# Substitutions in a minibinder against a cyanobacterial STAS-like domain-containing protein

The target was a STAS-like domain-containing protein from Cyanophyceae.

Target sequence: MLYKVYDITGKFATDCDSGQELYDLIYPQLEQGKSVELDFTDVGVFASAFFNYAIGQLLQHKIVVDQLNHLLTFKALSPMGHNVLKRVVDNAKQYYADPQSRQAVDTVLEEYAASL

Starting binder sequence: GLTLIEQVKKAESHREAEVVISNFASEKMNEPNGVTESVLKEVEEAIKIALNNFPPEDGKPARFVLTSLYPGKKPLVVDAEALLKILKKVKENQ

Predicted structure:
Amino acid sequence: MLYKVYDITGKFATDCDSGQELYDLIYPQLEQGKSVELDFTDVGVFASAFFNYAIGQLLQHKIVVDQLNHLLTFKALSPMGHNVLKRVVDNAKQYYADPQSRQAVDTVLEEYAASL
Amino acid sequence: GLTLIEQVKKAESHREAEVVISNFASEKMNEPNGVTESVLKEVEEAIKIALNNFPPEDGKPARFVLTSLYPGKKPLVVDAEALLKILKKVKENQ
Repeated sequence: MLYKVYDITGKFATDCDSGQELYDLIYPQLEQGKSVELDFTDVGVFASAFFNYAIGQLLQHKIVVDQLNHLLTFKALSPMGHNVLKRVVDNAKQYYADPQSRQAVDTVLEEYAASL
Repeated sequence: GLTLIEQVKKAESHREAEVVISNFASEKMNEPNGVTESVLKEVEEAIKIALNNFPPEDGKPARFVLTSLYPGKKPLVVDAEALLKILKKVKENQ
């Protein structure tokens, strides 16, 4: 399956809702062992929030992680996009390996949000 | 790769500058011991450059999106003052 990411995000792949939309499209395919290609043509700006939701959530699924390099490919992703994606993937791998060791950041964000 | 300051200087809009700063802050916040004094100074300088190049409209302060390491958690939207306060707090707790 080929997905043109621009049709979901436009130029700015920057929010969690568009990230979740892409995740919802690709996860069922990847879970079934189907190949997925993401085409980033004309997508120019990337936020961690987008990739956290779209790709980072895939890493909670052990079976999907083992097959991701074979099933999931990225077309026309800029060097900036590659760097953001790599950081998101590295952090998600660390999080799902030991989520309790990462509570400090979540606590700071939760305390700030509660103080509003 | 480009530094945070170089990326902000290359930004073509206020929205792009905010994204660049937000990405950097979120990445450093989520790295083990990633928020150092040098990182705080770099973020503060980047914000100053962004505001100089793209002054905010009346009543619309700059906004930054912080995401946690937990991929499914809702991101937090903050202004510049809050961004720096949160990064300082993370540094204290890392």

All structures and binding effects described here were inferred by computation, and none was measured.

## Round 1

The variant carrying Val20 to Ile and Ser68 to Ala was predicted to bind about as tightly as the starting design, which remained the incumbent. In the binder's second helix, Ile20 only grazed target Met80, as valine had. Loop residue 68 lost its hydrogen bond to target Asp106 but made one through its backbone to target Asn52, suggesting that the serine hydroxyl was dispensable.

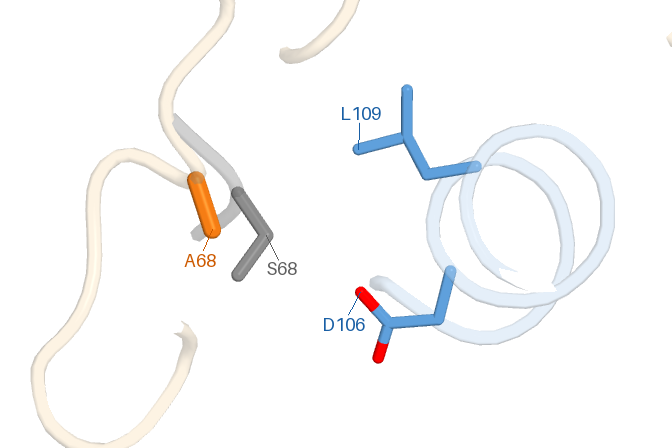
Ser68 to Ala near target Asp106 and Leu109, with the old side chain in gray, the new one in orange and target residues in blue. In every panel, a dashed line is a polar contact in that particular model; the text counts only contacts that most of the models share.

## Round 2

With Leu76 to Glu and Ile86 to Asn in place, predicted binding fell sharply, and both were discarded. Leu76, in the binder's second strand, had rested against target Tyr112 and Ala113, while Ile86, in its fourth helix, also met Tyr112. The variant could not be placed reliably on the target. Polar groups are costly to bury and probably suited this hydrophobic patch poorly, although neither substitution was tested separately.

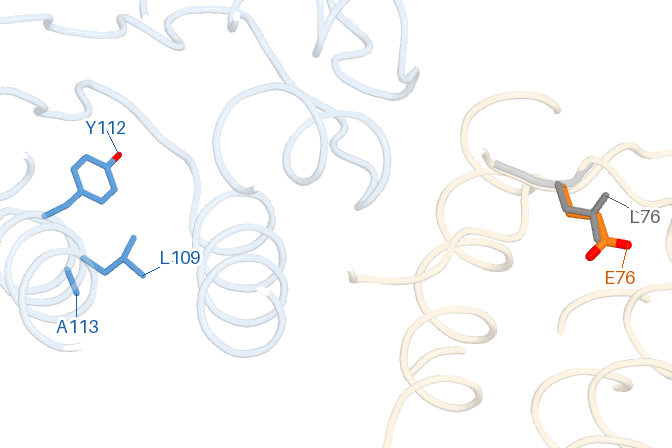
Leu76 to Glu, with target Leu109, Tyr112 and Ala113.

## Round 3

With Glu31 to Arg and Leu66 to Phe, the binder ranked below the incumbent in predicted binding, and neither was kept. Loop residue Glu31 had made no consistent target contact, whereas arginine brought a positive charge close to target Arg87. In the first strand, Phe66 lay against target Leu109 as leucine had. Charge repulsion or the bulkier ring could have been responsible.

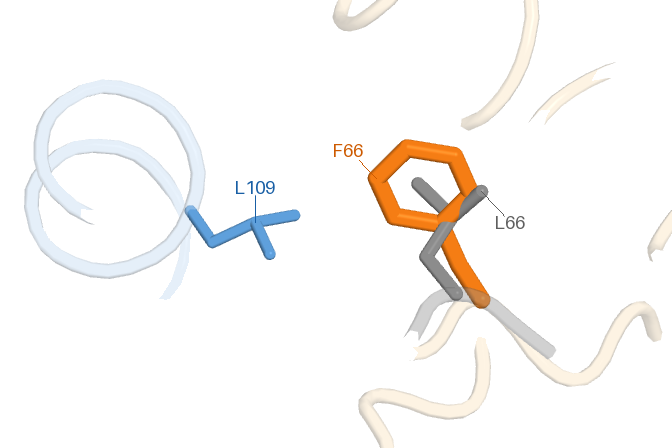
Leu66 to Phe beside target Leu109.

## Round 4

Taken alone, the Pro32 to Ala variant was expected to bind about as tightly as the incumbent, which stood. This loop proline had brushed target Gln94 and Arg102, and alanine brushed only Arg102. Binder Leu69 also lost contact with Arg102, at no evident cost. The proline ring appeared to contribute little.

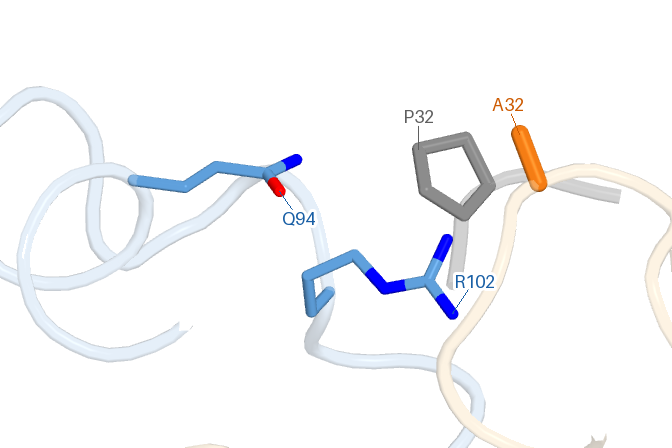
Pro32 to Ala, with target Gln94 and Arg102.

## Round 5

With Asn23 to Ala and Val90 to Ala in place, computed binding dropped steeply, and the pair was rejected. From the binder's second helix, Asn23 had hydrogen-bonded to the backbone of target Phe46 and Ser48 and leaned on Ala47. Val90, in the fourth helix, had met target Val108. No dependable complex emerged, plausibly because alanine offers neither the amide's hydrogen bonds nor valine's nonpolar bulk.

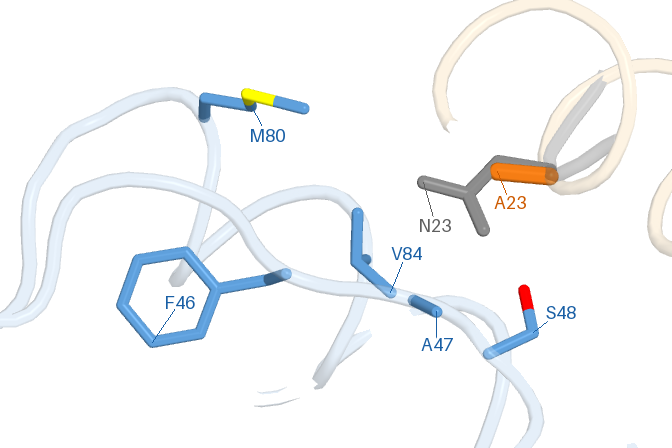
Asn23 to Ala, laid onto the earlier design's pose, with target Phe46, Ala47, Ser48, Met80 and Val84.

## Round 6

With Asn23 to Leu and Asn93 to Tyr, the binder ranked far below the incumbent in predicted binding and was set aside. Its position on the target was uncertain. Leucine approximates asparagine in size but cannot hydrogen-bond through its side chain, so bulk alone seemed insufficient opposite target Phe46 and Ser48. The tyrosine may also have mattered, replacing a fourth-helix residue that had only skimmed target Val108.

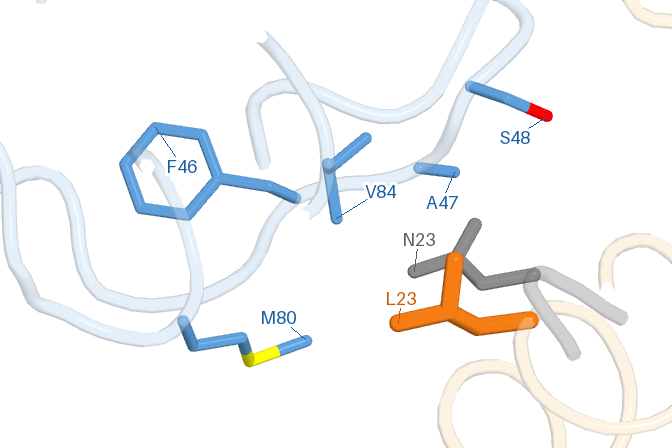
Asn23 to Leu, with target Phe46, Ala47, Ser48, Met80 and Val84.

## Round 7

On its own, Lys91 to Leu gave a variant predicted to bind about as tightly as the incumbent, and it was not adopted. Neither side chain at this fourth-helix position engaged the target consistently. Elsewhere, binder Asn30 reached target Asn91, while binder Leu66 left target Leu109. The added hydrophobicity apparently had no target surface to act on.

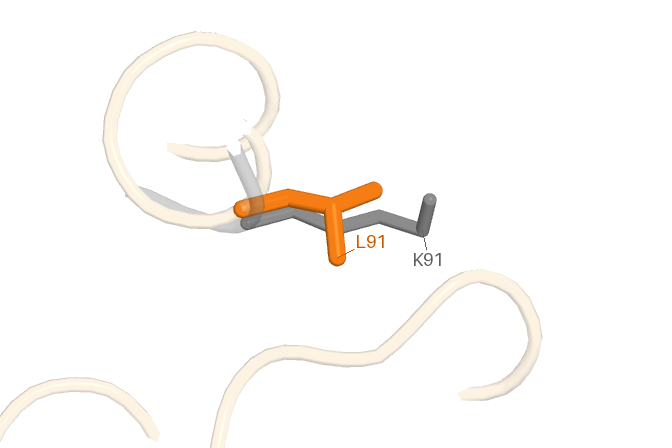
Lys91 to Leu, with no target residue near enough to be drawn.

## Round 8

With Val20 to Trp and Thr67 to His in place, predicted binding fell, and the incumbent was retained. Trp20 settled against target Met80, which valine had scarcely reached. In the loop, His67 preserved threonine's contact with target Ala49, extended to Ser48 and hydrogen-bonded to Asn52. These gains did not explain the decline, although the larger side chains may have introduced strain.

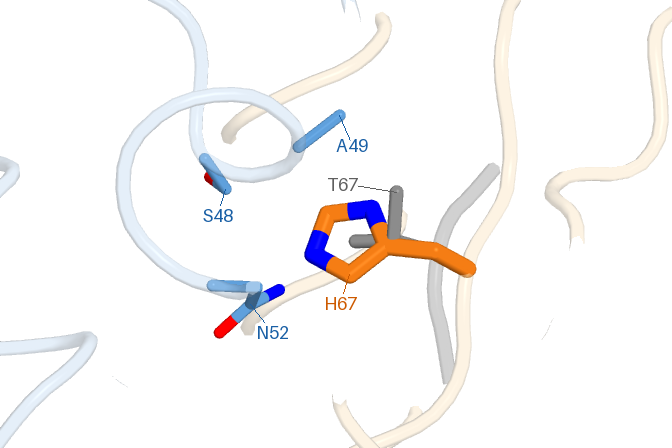
Thr67 to His, with target Ser48, Ala49 and Asn52.

## Round 9

With Leu69 to Arg, the binder ranked far above the incumbent in predicted binding and replaced it. The loop leucine had lain against target Asn91, Tyr95 and Arg102. Arginine kept the Asn91 contact, reached Gln103, hydrogen-bonded to the Ser101 backbone and formed a salt bridge with Asp106. A long side chain with a polar tip probably suited this largely polar surface better.

Nearby, binder Thr67 gained a hydrogen bond to the backbone of target Ala49, and binder Tyr70 replaced Ser68 in bonding to target Asp106. The salt bridge from binder Lys73 to target Glu110 was lost.

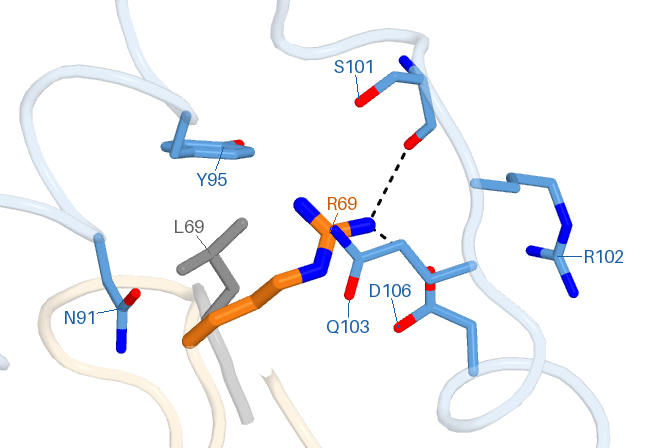
Leu69 to Arg, with target Asn91, Tyr95, Ser101, Arg102, Gln103 and Asp106.

## Round 10

Taken alone, the Lys89 to Trp variant was expected to bind far less tightly than the incumbent and was dropped. Both side chains met target Val108 from the fourth helix. The losses lay in the binder's second helix, where Arg15 lost its hydrogen bond to target Thr14, Val19 left target Ala47, and Asn23 lost its bond to the target Ser48 backbone. The rigid indole may have shifted the binder's seating.

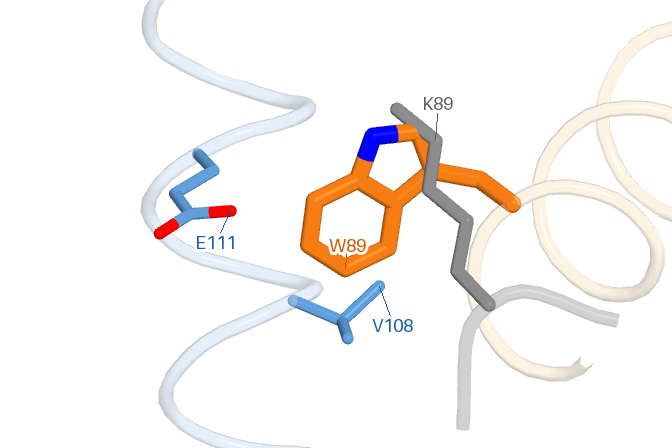
Lys89 to Trp, with target Val108 and Glu111.

## Round 11

With Asn23 to Leu and Tyr70 to Phe in place, modelled binding fell sharply, and neither was retained. The prediction gave no trustworthy arrangement of the two chains. Leucine removed the amide that bonded to target Phe46 and Ser48, and phenylalanine removed the hydroxyl from a loop residue that had contacted target Tyr95 and hydrogen-bonded to Asp106. The resemblance to round 6 pointed toward position 23 without isolating it.

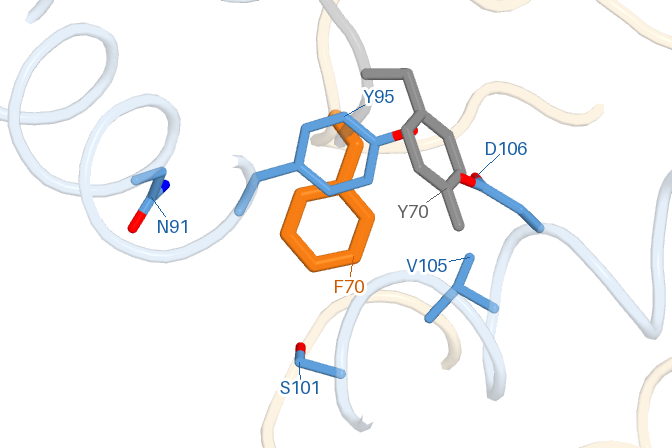
Tyr70 to Phe, with target Asn91, Tyr95, Ser101, Val105 and Asp106.

## Round 12

With Asn30 to His and Ala50 to Ile, the binder ranked above the incumbent in predicted binding, and both were carried forward. In the second helix, Asn30 had only skirted target Asn91, Gln103 and Val105, whereas the histidine ring lay against Val105. Position 50, in the third helix, had no persistent target contact before or after.

Binder Arg69 also reached target Val105 and binder Leu66 regained target Leu109, although binder Thr67 and Ser68 lost contact with target Asn52. Closer interface packing or a steadier binder fold could each have contributed.

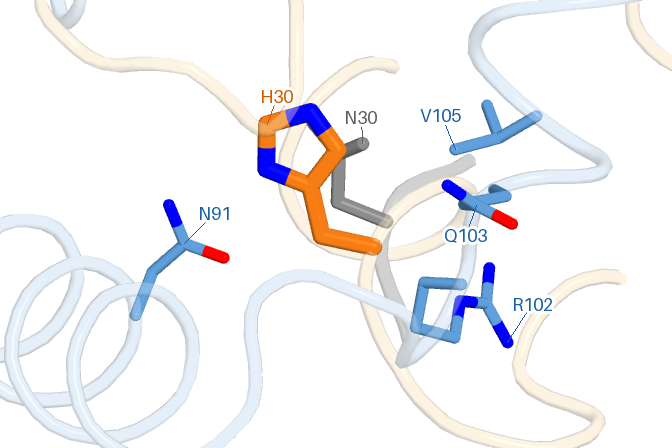
Asn30 to His, with target Asn91, Arg102, Gln103 and Val105.

## Round 13

By itself, Ser13 to Arg gave a variant expected to bind far less tightly than the incumbent, which was kept. The loop serine had lightly touched target Phe12, and arginine found no lasting partner. Binder Glu16 gained contact with Phe12, but binder Met29 and Arg69 left target Val105, and binder Leu66 left target Leu109. Serine may have helped cap the second helix, but the local contacts did not explain so large a loss.

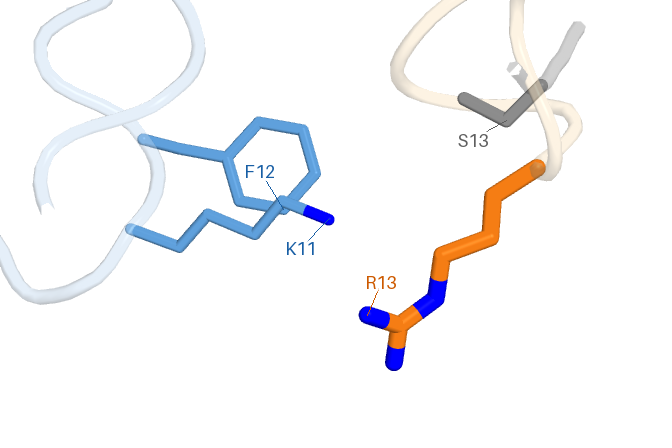
Ser13 to Arg, with target Lys11 and Phe12.

## Round 14

With Asn23 to Trp and Pro32 to Lys in place, predicted binding dropped steeply, and the variant was discarded. It had no well-defined binding mode. Pro32 had made no regular target contact in the incumbent and had tolerated alanine earlier. The likelier cause was therefore the exchange of a compact amide for a large ring against target Phe46, Ala47 and Ser48.

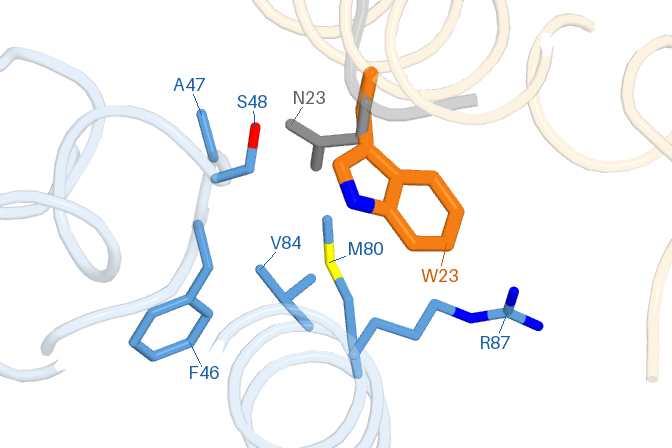
Asn23 to Trp, with target Phe46, Ala47, Ser48, Met80, Val84 and Arg87.

## Round 15

With Asn23 to Lys and Glu27 to Tyr, the binder ranked far below the incumbent in predicted binding, and both were rejected. Again, the modelled complex was unreliable. Lysine can donate hydrogen bonds but lacks asparagine's short reach and acceptor oxygen. One helical turn away, tyrosine removed the charge with which Glu27 had formed a salt bridge to target Arg87. Either change could have undermined this helix's hold.

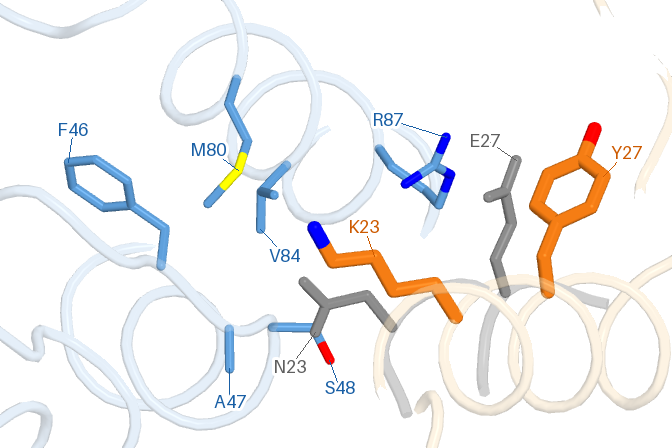
Asn23 to Lys and Glu27 to Tyr, with target Phe46, Ala47, Ser48, Met80, Val84 and Arg87.

## Round 16

The variant combining Glu31 to Lys and Tyr70 to Glu was predicted to bind more tightly than the incumbent and succeeded it. Glu70 preserved tyrosine's contact with target Tyr95 and added a hydrogen bond to it, a pairing well suited to a carboxylate. Binder Gly72 gained a backbone hydrogen bond to target Asn52 as binder Pro71 withdrew from that residue.

Lys31 did not engage the target consistently, and the close approach to target Arg87 seen with arginine in round 3 was absent. The new hydrogen bonds offered a plausible explanation, but the two substitutions were not separated.

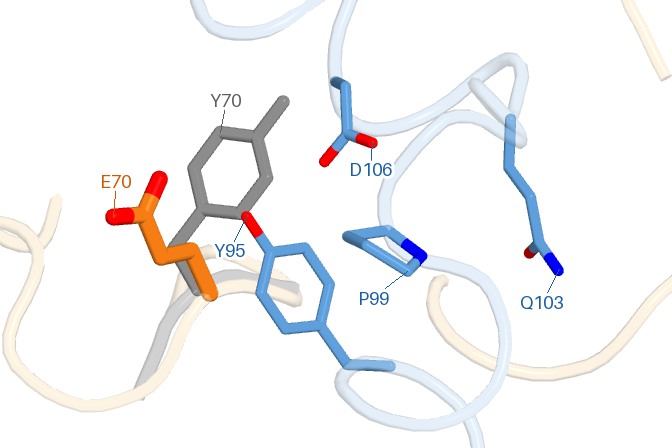
Tyr70 to Glu, with target Tyr95, Pro99, Gln103 and Asp106.

## Round 17

With Glu16 to Phe and Arg69 to Glu in place, computed binding stayed about level, and the incumbent was unchanged. In the second helix, Phe16 kept the contact with target Val45 and added Met80. Arg69 had by now been hydrogen-bonding to target Asn91 and lying along Tyr95, Gln103 and Val105. Glu69 retained the backbone bond to Asn91, formed a salt bridge with target Arg102 and hydrogen-bonded to the Val105 backbone.

Binder Glu70, however, came close to the similarly charged target Asp106. This surface appeared able to partner either charge at position 69, though Phe16 may have masked a cost.

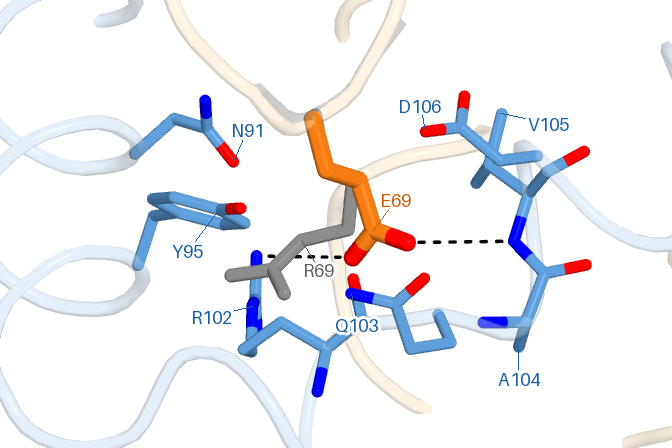
Arg69 to Glu, with target Asn91, Tyr95, Arg102, Gln103, Ala104, Val105 and Asp106.

## Round 18

With Arg69 to Lys and Glu70 to Tyr, the binder ranked far below the incumbent in predicted binding, and neither was adopted. Lys69 touched target Asn91 and Gln103 and hydrogen-bonded to Gln94, but lacked arginine's hydrogen bonds to Asn91. Tyr70 lay against target Tyr95 and Asp106 without glutamate's bond to Tyr95. Binder Asn23 also lost contact with target Ala47 and a hydrogen bond to Ser48. Positive charge at position 69 seemed insufficient, although the reversion at position 70 may have shared in the loss.

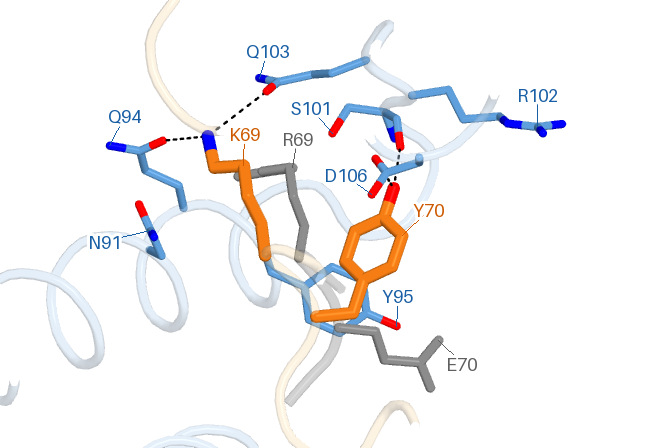
Arg69 to Lys and Glu70 to Tyr, with target Asn91, Gln94, Tyr95, Ser101, Arg102, Gln103 and Asp106.

## Final design and the target's preferences

The best design was the incumbent from round 16, carrying Asn30 to His, Glu31 to Lys, Ala50 to Ile, Leu69 to Arg and Tyr70 to Glu. It ranked far above the starting design in predicted binding, with a confidently modelled interface.

Final binder sequence: GLTLIEQVKKAESHREAEVVISNFASEKMHKPNGVTESVLKEVEEAIKIILNNFPPEDGKPARFVLTSREPGKKPLVVDAEALLKILKKVKENQ

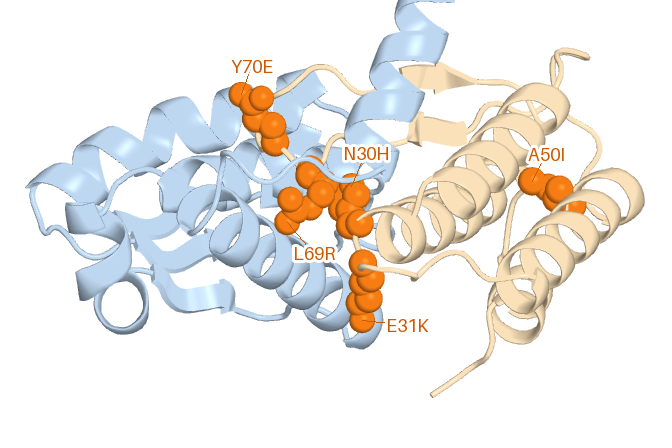
The whole final complex, with the target in pale blue, the binder in pale orange and side chains that differ from the start as orange spheres.

In the binder's second helix, the predictions favored the compact amide of Asn23 opposite target Phe46 and Ser48. Every variant lacking it fared far worse, although each carried another substitution. Around it, binder Val19 met target Val45 and Ala47, binder Glu27 paired with target Arg87, and binder His30 finally rested against target Asn91.

In the binder's loop, they favored a long, hydrogen-bonding side chain at position 69, with arginine best supported, and an acceptor such as Glu70 for target Tyr95. Binder Pro71 fitted among target Gly56, Gln57, Ala92, Tyr95 and Tyr96, and the backbone of binder residues 72 to 74 bonded to target Tyr53, though these positions were never varied.

Against target Val108, Leu109 and Tyr112, the predictions favored retaining nonpolar side chains such as binder Leu66, Leu76, Ile86 and Val90. They disfavored polar replacements at binder positions 76 and 86 together, tryptophan at 89, arginine at 13, and enlarging 20 and 67 together, even though that added contacts.